# Fitting a helical minibinder to a Salmonella DUF1076 protein

The surface this binder covers is formed by two stretches of the DUF1076 domain-containing protein from Salmonella enterica. One offers a loop with an exposed leucine, flanked by helical turns bearing glutamates. The other offers a strand with a tyrosine, a phenylalanine and backbone groups open to hydrogen bonding.

Target sequence: MQSDIMRSQLHKKIEEFSFPVDTEGFLCAEEYLKCPITLDVPKNGVFVKVSSQSDVCCLFDKDALLNLVRQELKHPLSREPISMDMIVRKRDCYFNTSREKFTSI

The binder is a helical miniprotein of 88 residues.

Starting sequence: VSRAEELREMLEDVKRLKKRLRRKKRRSSSSVRRELQKAVKRFIELFADFLKRVLGVSSEEKVDRVVNQMTLDELEELIEEVLKEVEQ

Modelled complex:
């Protein structure tokens, strides 16, 4: 069954791909560093695609995202379930200046 | 205003913004970071051809990617490098 195995795999990937957020490593406005769940800049963050078909990412607070996945809640912007391919590495995301969004490589 | 003077102004702006961001216990950095984002955008737009050469990349999209993964210190150094290119 997808539910328990998928949640365990998602939890592991979120932990692995999370990173301490150092704002000196980001040149964008603060609003783009705020987690959509907590509405604050996370201390430990992870990039999550808005949907599996999008290259647009948001920075999430790690613990808030883990809680969202544990409760089987959907991505707050797309309303899609969080899937494995939506969790991306820090080095594979950058702030795109003209689009004013984080995007995955 | 010459291209070199534009870069010197950007460099001084980045240095000032860096100092403001590093002060501890500031209530908000949001306006400072918004100014920084605008400065980075202007830098890429105005100096794309020099940035392609200095960074060794072939497209403005790749310039945008590389610059926006830099720290404040790396950005300052990059502006200094582009200034040298312009002054030659």
């Amino acid at each position: 069954m997808q539910s328990d195995i998928m949640r365990s795999q998602l939890h592991k990937k979120i932990e692995e791909f999370s990173f301490p957020v150092d704002t000196e490593g980001f040149l964008c406005a603060e609003e783009y560093l705020k987690c959509p769940i907590t509405l604050d800049v996370p201390k430990n963050g992870v990039f999550v695609k808005v949907s599996s078909q999008s290259d647009v990412c948001c920075l999430f607070d790690k613990d808030a995202l883990l809680n969202l996945v544990r409760q089987e809640l959907k991505h707050p912007l797309s309303r899609e379930p969080i899937s494995m391919d939506m969790i991306v590495r820090k080095r594979d995301c950058y702030f795109n200046t003209s689009r004013e969004k984080f995007t995955s490589i | 205003v010459s291209r070199a003077e534009e870069l010197r102004e950007m460099l001084e702006d980045v240095k000032r913004l860096k100092k403001r961001l590093r002060r501890k216990k500031r209530r908000s950095s949001s306006s400072v970071r918004r100014e920084l984002q605008k400065a980075v955008k202007r830098f890429i737009e105005l100096f794309a051809d020099f940035l392609k050469r200095v960074l060794g990349v072939s497209s403005e999209e790749k310039v945008d990617r590389v610059v926006n993964q830099m720290t404040l210190d790396e950005l300052e150094e990059l502006i200094e490098e582009v200034l040298k290119e312009v002054e030659q």

The binder's second helix lies across the target loop around Leu27, its third meets the target strand around Phe95, and its first and fourth reach the target's Glu24. All structures and binding effects described here come from computation rather than experiment. Each candidate is made from, and compared with, the best design so far, called the reference.

## 1. R65Y

Arg65, on the binder's third helix, rests against the target's Tyr94 and Ile105. Replacing it with tyrosine is predicted to impair binding, so the starting design remains the reference.

The new ring keeps both contacts and adds a hydrogen bond to the backbone of target Arg91. Elsewhere, binder Asp64 gains contact with target Tyr94 while binder Gln69 loses it, and binder Leu72 lets go of target Glu24. The rigid ring may shift the binder enough to outweigh the local gain.

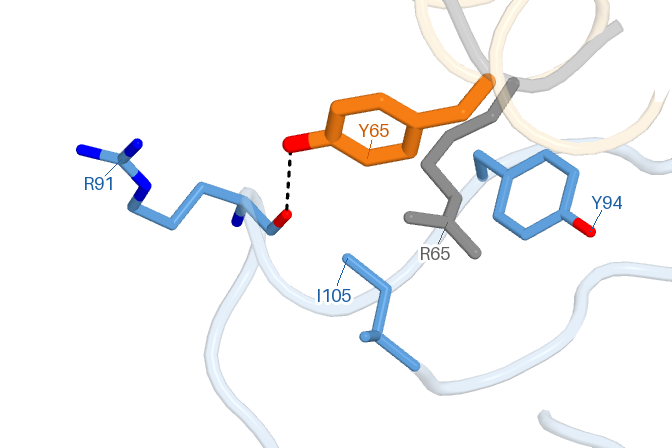
R65Y beside target Arg91, Tyr94 and Ile105, with the old side chain in gray, the new one in orange and target residues in blue. The close-ups each come from a single predicted structure, whose polar contacts are dashed; a bond that most other predictions lack is treated as absent in the text.

## 2. E61D+V67A

Both changes fall on the third helix, where Glu61 grazes target Tyr94 and Val67 grazes target Leu27. This candidate is expected to be a far weaker binder and is set aside.

The model finds no reliable bound arrangement, leaving no contacts to interpret. Aspartate suits helices less well than glutamate, and alanine could loosen the binder's own packing, but neither change can be singled out.

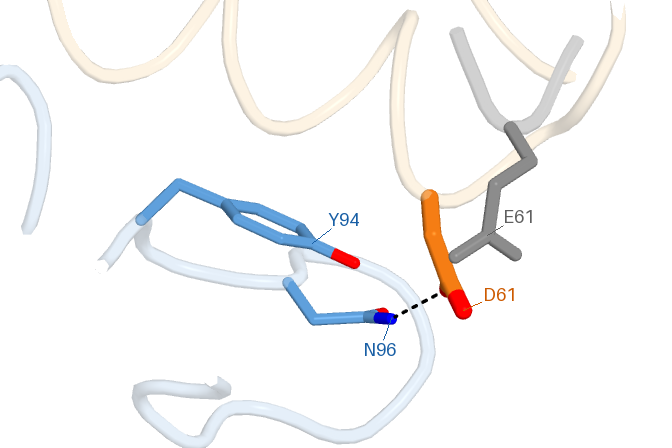
The E61D change, with target Tyr94 and Asn96.

## 3. D13E+L72I

Asp13, on the first helix, has no lasting contact with the target. Leu72, on the fourth, leans on target Glu24 and Leu27 and shares a backbone hydrogen bond with that glutamate. The calculation favors the pair, and both changes enter the reference.

Glu13 remains uninvolved, while Ile72 keeps the backbone bond but loses the packing. The contacts do not explain the gain, and it cannot be assigned to either change alone.

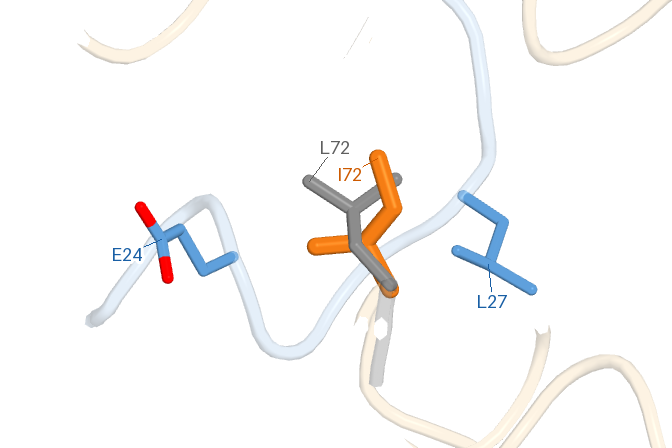
The L72I change, with target Glu24 and Leu27.

## 4. D64N

On the third helix, Asp64 touches target Asn96 and Thr97, hydrogen bonding to the threonine's backbone and side chain. Its neutral counterpart, asparagine, leaves predicted binding about the same and is not adopted.

Asn64 preserves those bonds and now lies against target Tyr94 and Asn96, while binder Asn68 loses its bond to target Thr97. The negative charge appears dispensable.

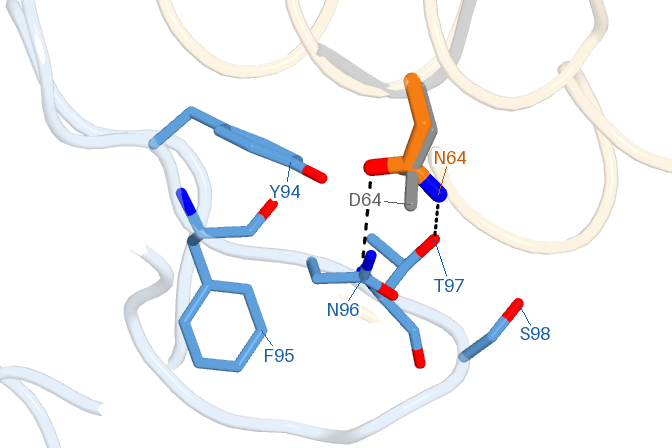
D64N alongside target Tyr94, Phe95, Asn96, Thr97 and Ser98.

## 5. L36H

Leu36, on the second helix, makes a hydrophobic contact with target Leu27. Histidine here is expected to reduce affinity sharply, so leucine stays.

The variant cannot be placed on the target with confidence. Binder Leu36, Val40 and Leu75 all meet the same target leucine, and a polar ring probably fits poorly in that oily cluster.

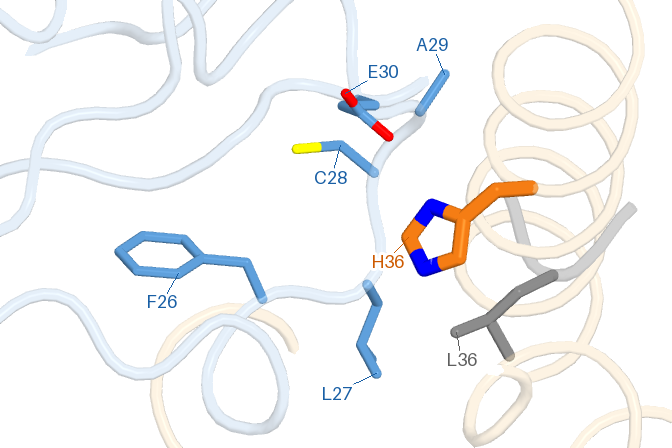
L36H laid onto the reference's pose, with target Phe26, Leu27, Cys28, Ala29 and Glu30.

## 6. R53K

Farther along the second helix, Arg53 makes no consistent contact with the target. The calculation is essentially indifferent to lysine, and the reference stands.

Lys53 does not engage the target either. Keeping a positive charge at a position outside the interface probably disturbs little.

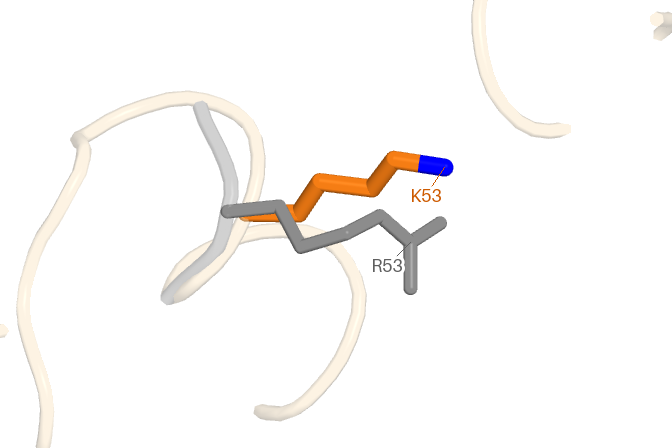
R53K, with no target residue near enough to draw.

## 7. N68G

Asn68, on the third helix, sits against target Phe95 and hydrogen bonds to its backbone and to target Thr97. Glycine removes the side chain altogether. The change is predicted to improve binding and joins D13E+L72I in the reference.

Gly68 bonds to the backbone of target Phe95 through its own backbone, while binder Asp64 loses its hydrogen bonds and packing with target Thr97. Removing the side chain plausibly lets the helix approach the strand more closely, a fit that may be worth more than the lost polar contacts.

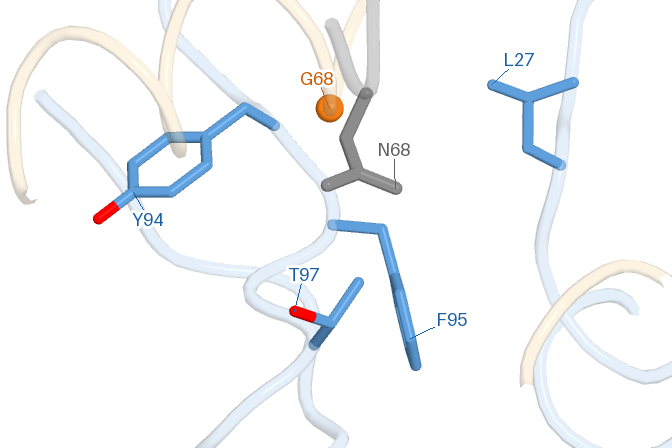
N68G among target Leu27, Tyr94, Phe95 and Thr97.

## 8. D64N+L75F

Binder Asp64 now only skims the target from Tyr94 to Thr97, while Leu75, on the fourth helix, presses against target Leu27. Changing both is expected to leave affinity much as it is, and neither change is kept.

Asn64 stays at the margin. Phe75 maintains the contact with target Leu27, which binder Ile72 now also reaches. The cluster seems able to accommodate a larger hydrophobic residue here, with no evident benefit in this pairing.

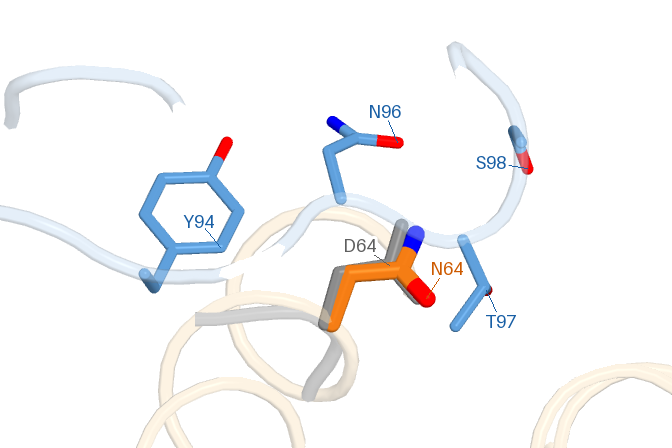
The D64N change, with target Tyr94, Asn96, Thr97 and Ser98.

## 9. R26E

Arg26 lies in the loop between the binder's first two helices and has no regular partner on the target. Reversing its charge has little predicted effect on binding, so arginine remains.

Glu26 finds no partner either, although binder Ile72 picks up contact with target Leu27. The charge is probably too exposed to solvent to matter much.

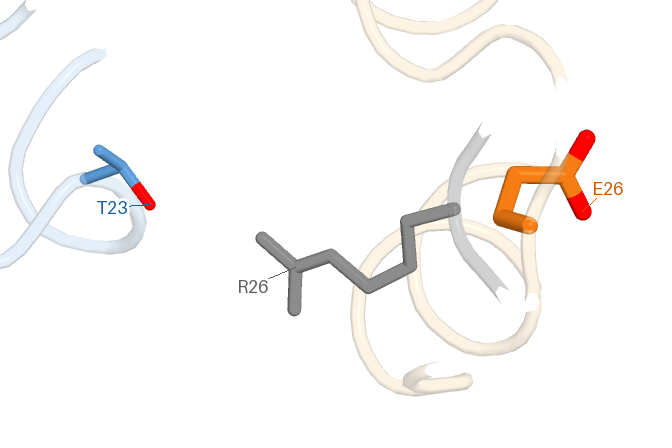
R26E, shown with target Thr23.

## 10. S30N

Near the start of the second helix, Ser30 brushes target Glu30. The asparagine candidate is expected to bind about as well as the reference and does not replace it.

Asn30 makes the same glancing contact, suggesting that a slightly larger polar group finds nothing more to hold at this edge.

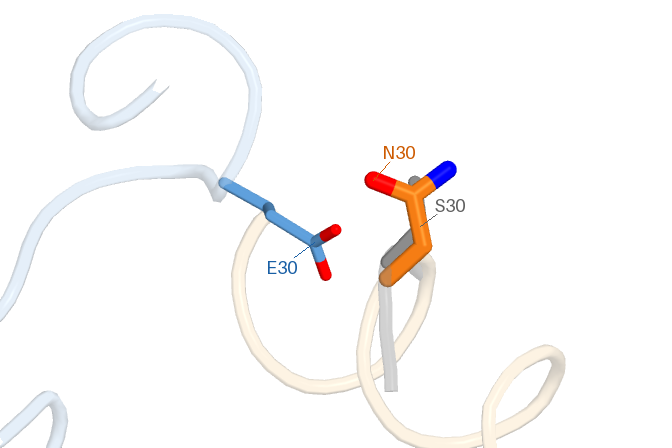
S30N next to target Glu30.

## 11. V67I

Binder Val67 lies just within reach of target Leu27, and isoleucine adds one carbon. The change is neither favored nor disfavored by the calculation, so valine stays.

Ile67 still makes only faint contact. A little extra bulk seems tolerated, which leaves open whether losing bulk caused the result for E61D+V67A.

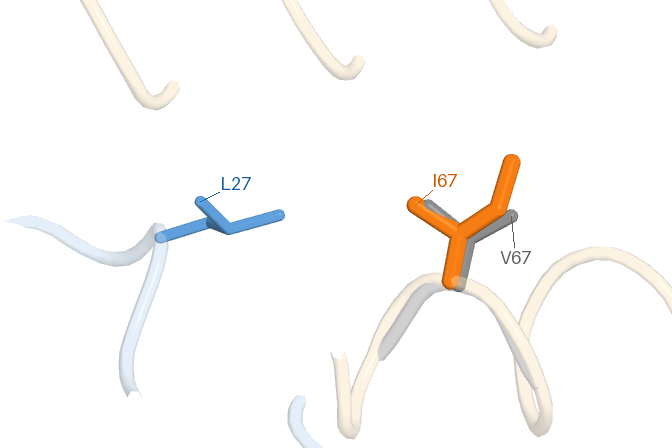
V67I near target Leu27.

## 12. S30R

Binder Ser30, in light contact with target Glu30, this time becomes a long, positively charged arginine. Predicted affinity hardly moves, and the reference is unchanged.

Arg30 forms no salt bridge with the glutamate and ends up near the target's positive Lys34. Attraction and repulsion may roughly cancel on this mixed patch.

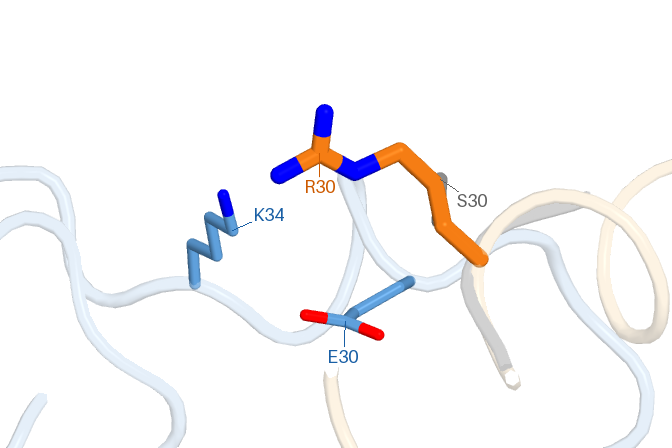
S30R with target Glu30 and Lys34.

## 13. G68N+I72L

Binder Gly68 and Ile72 make backbone hydrogen bonds to target Phe95 and Glu24, respectively. Restoring the starting residue at both positions is predicted to impair binding, so glycine and isoleucine are retained.

The original side-chain contacts return, along with hydrogen bonds from binder Ser29 to target Glu30 and from binder Asp64 to target Thr97. More contacts evidently need not mean a better modelled fit. The result agrees with the earlier gain from N68G, though it does not isolate position 72.

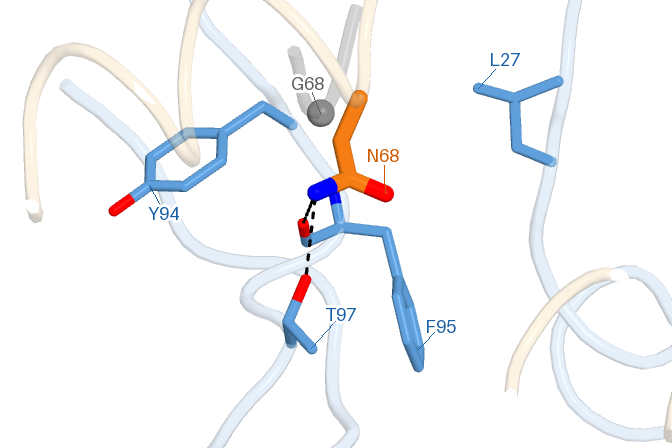
The G68N change, with target Leu27, Tyr94, Phe95 and Thr97.

## 14. I72M

Binder Ile72 holds target Glu24 through its backbone. With flexible, unbranched methionine in its place, the candidate is expected to be a comparable binder and is not carried forward.

Met72 keeps the hydrogen bond and adds packing against target Glu24 and Leu27. Leucine makes those contacts too, so side-chain packing from this position appears to bring little net benefit.

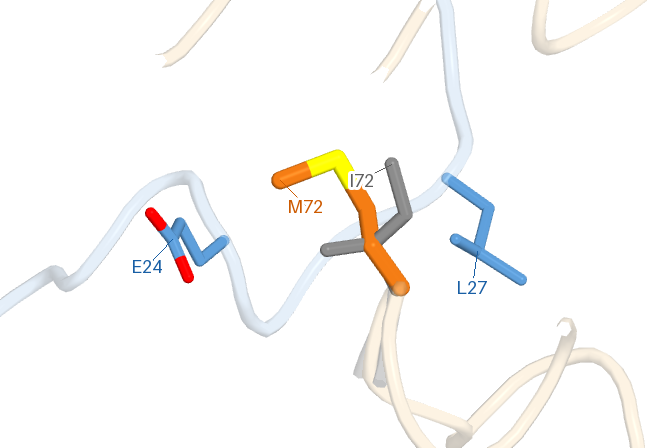
I72M beside target Glu24 and Leu27.

## 15. L36R

Binder Leu36, nestled against target Leu27, becomes arginine. The calculation strongly disfavors this change, and the reference holds.

Arg36 still touches the target leucine, but the surrounding contacts rearrange. Binder Arg22 loses its salt bridge and packing with target Glu24, and binder Arg33 trades a hydrogen bond to the backbone of target Thr23 for a salt bridge with target Glu30. New contacts with target Ala29 and Tyr32 apparently cannot make up for this. The likely underlying cost is placing a charge in a hydrophobic cluster.

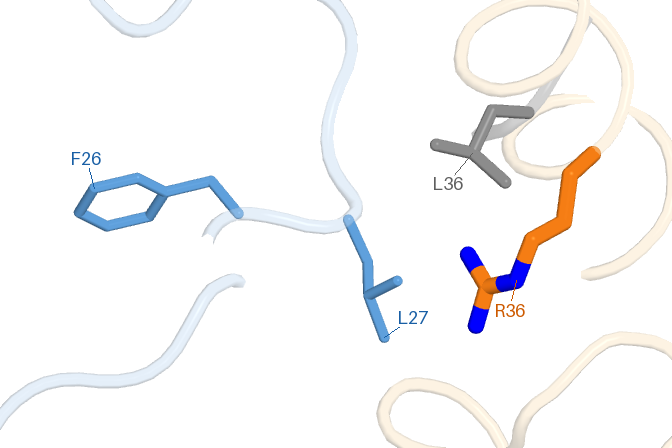
L36R with target Phe26 and Leu27.

## 16. L36K

Lysine, with a slimmer charged tip than arginine, now replaces binder Leu36 opposite target Leu27. A large loss of affinity is predicted, and the change is dropped.

No dependable complex emerges, so the new contacts are unknown. Histidine, arginine and lysine differ in shape but all carry polar nitrogen groups, which points to a need for a nonpolar side chain here.

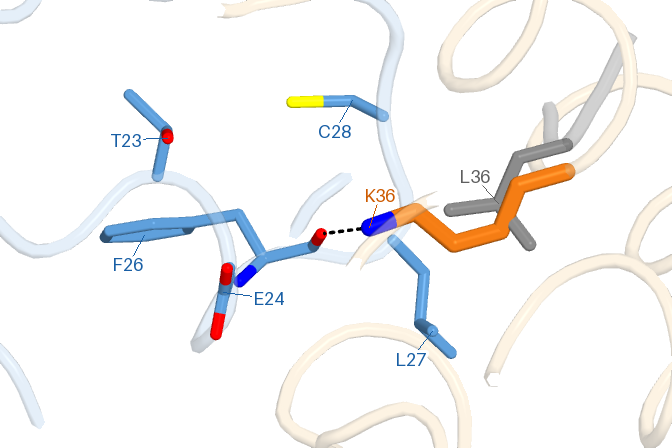
L36K with target Thr23, Glu24, Phe26, Leu27 and Cys28.

## 17. E61H

Glu61, on the third helix, has only marginal contact with target Tyr94. Histidine is expected neither to enhance nor to reduce affinity appreciably, so glutamate stays.

His61 is just as peripheral. This tolerance hints that V67A contributed to the large loss with E61D+V67A, but neither of those changes is tested alone.

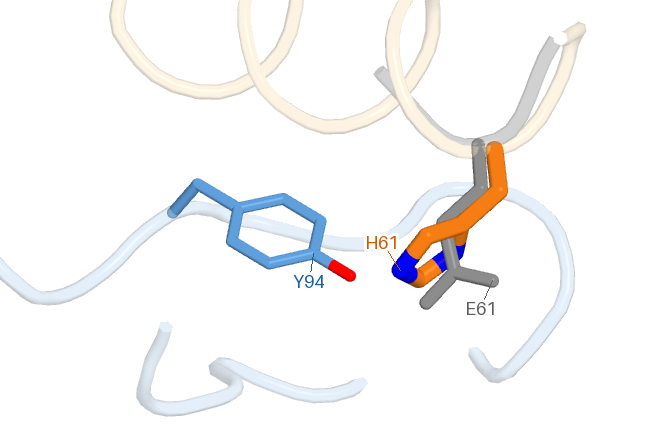
E61H near target Tyr94.

## The resulting design

The best design carries D13E+N68G+L72I. It is predicted to bind better than the starting design, and its interface is modelled with confidence.

Final sequence: VSRAEELREMLEEVKRLKKRLRRKKRRSSSSVRRELQKAVKRFIELFADFLKRVLGVSSEEKVDRVVGQMTIDELEELIEEVLKEVEQ

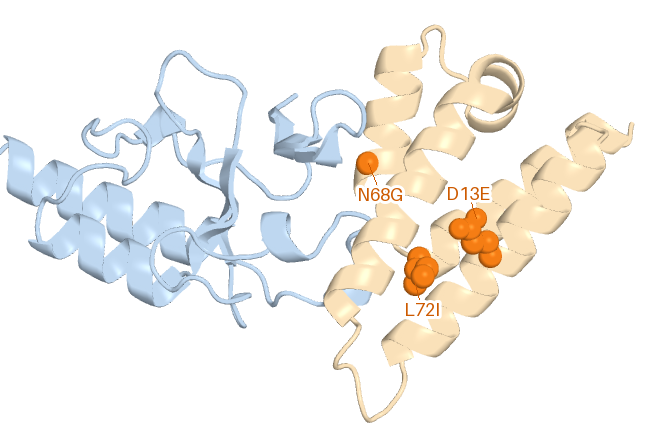
The whole final complex, with the target in pale blue, the binder in pale orange and side chains that differ from the start as orange spheres.

## What this target wants from a binder

The predictions favor a hydrophobic setting for target Leu27, supplied by binder Leu36, Val40 and Leu75. Along the target strand, they prefer glycine to asparagine at binder position 68, where a backbone hydrogen bond reaches target Phe95. Nearby, they prefer arginine to tyrosine at binder position 65, against target Tyr94 and Ile105.

Polar contacts complete the modelled interface, many of them with the target's backbone. Binder Arg33 bonds to target Thr23, Phe26 and Cys28, binder Gln37 to target Ala29, and binder Gln69 to target Arg91 and Cys93, while binder Arg22 forms a salt bridge with target Glu24. These binder positions are never varied, so the case for their long polar side chains rests on structure alone. Binder position 72 holds target Glu24 through its backbone and accepts isoleucine or methionine.

Single changes at binder positions 26, 30, 53, 61, 64 and 67 make little predicted difference, although shortening 61 and 67 together is strongly disfavored. Above all, the predictions favor keeping leucine at position 36 and avoiding polar or positively charged side chains there.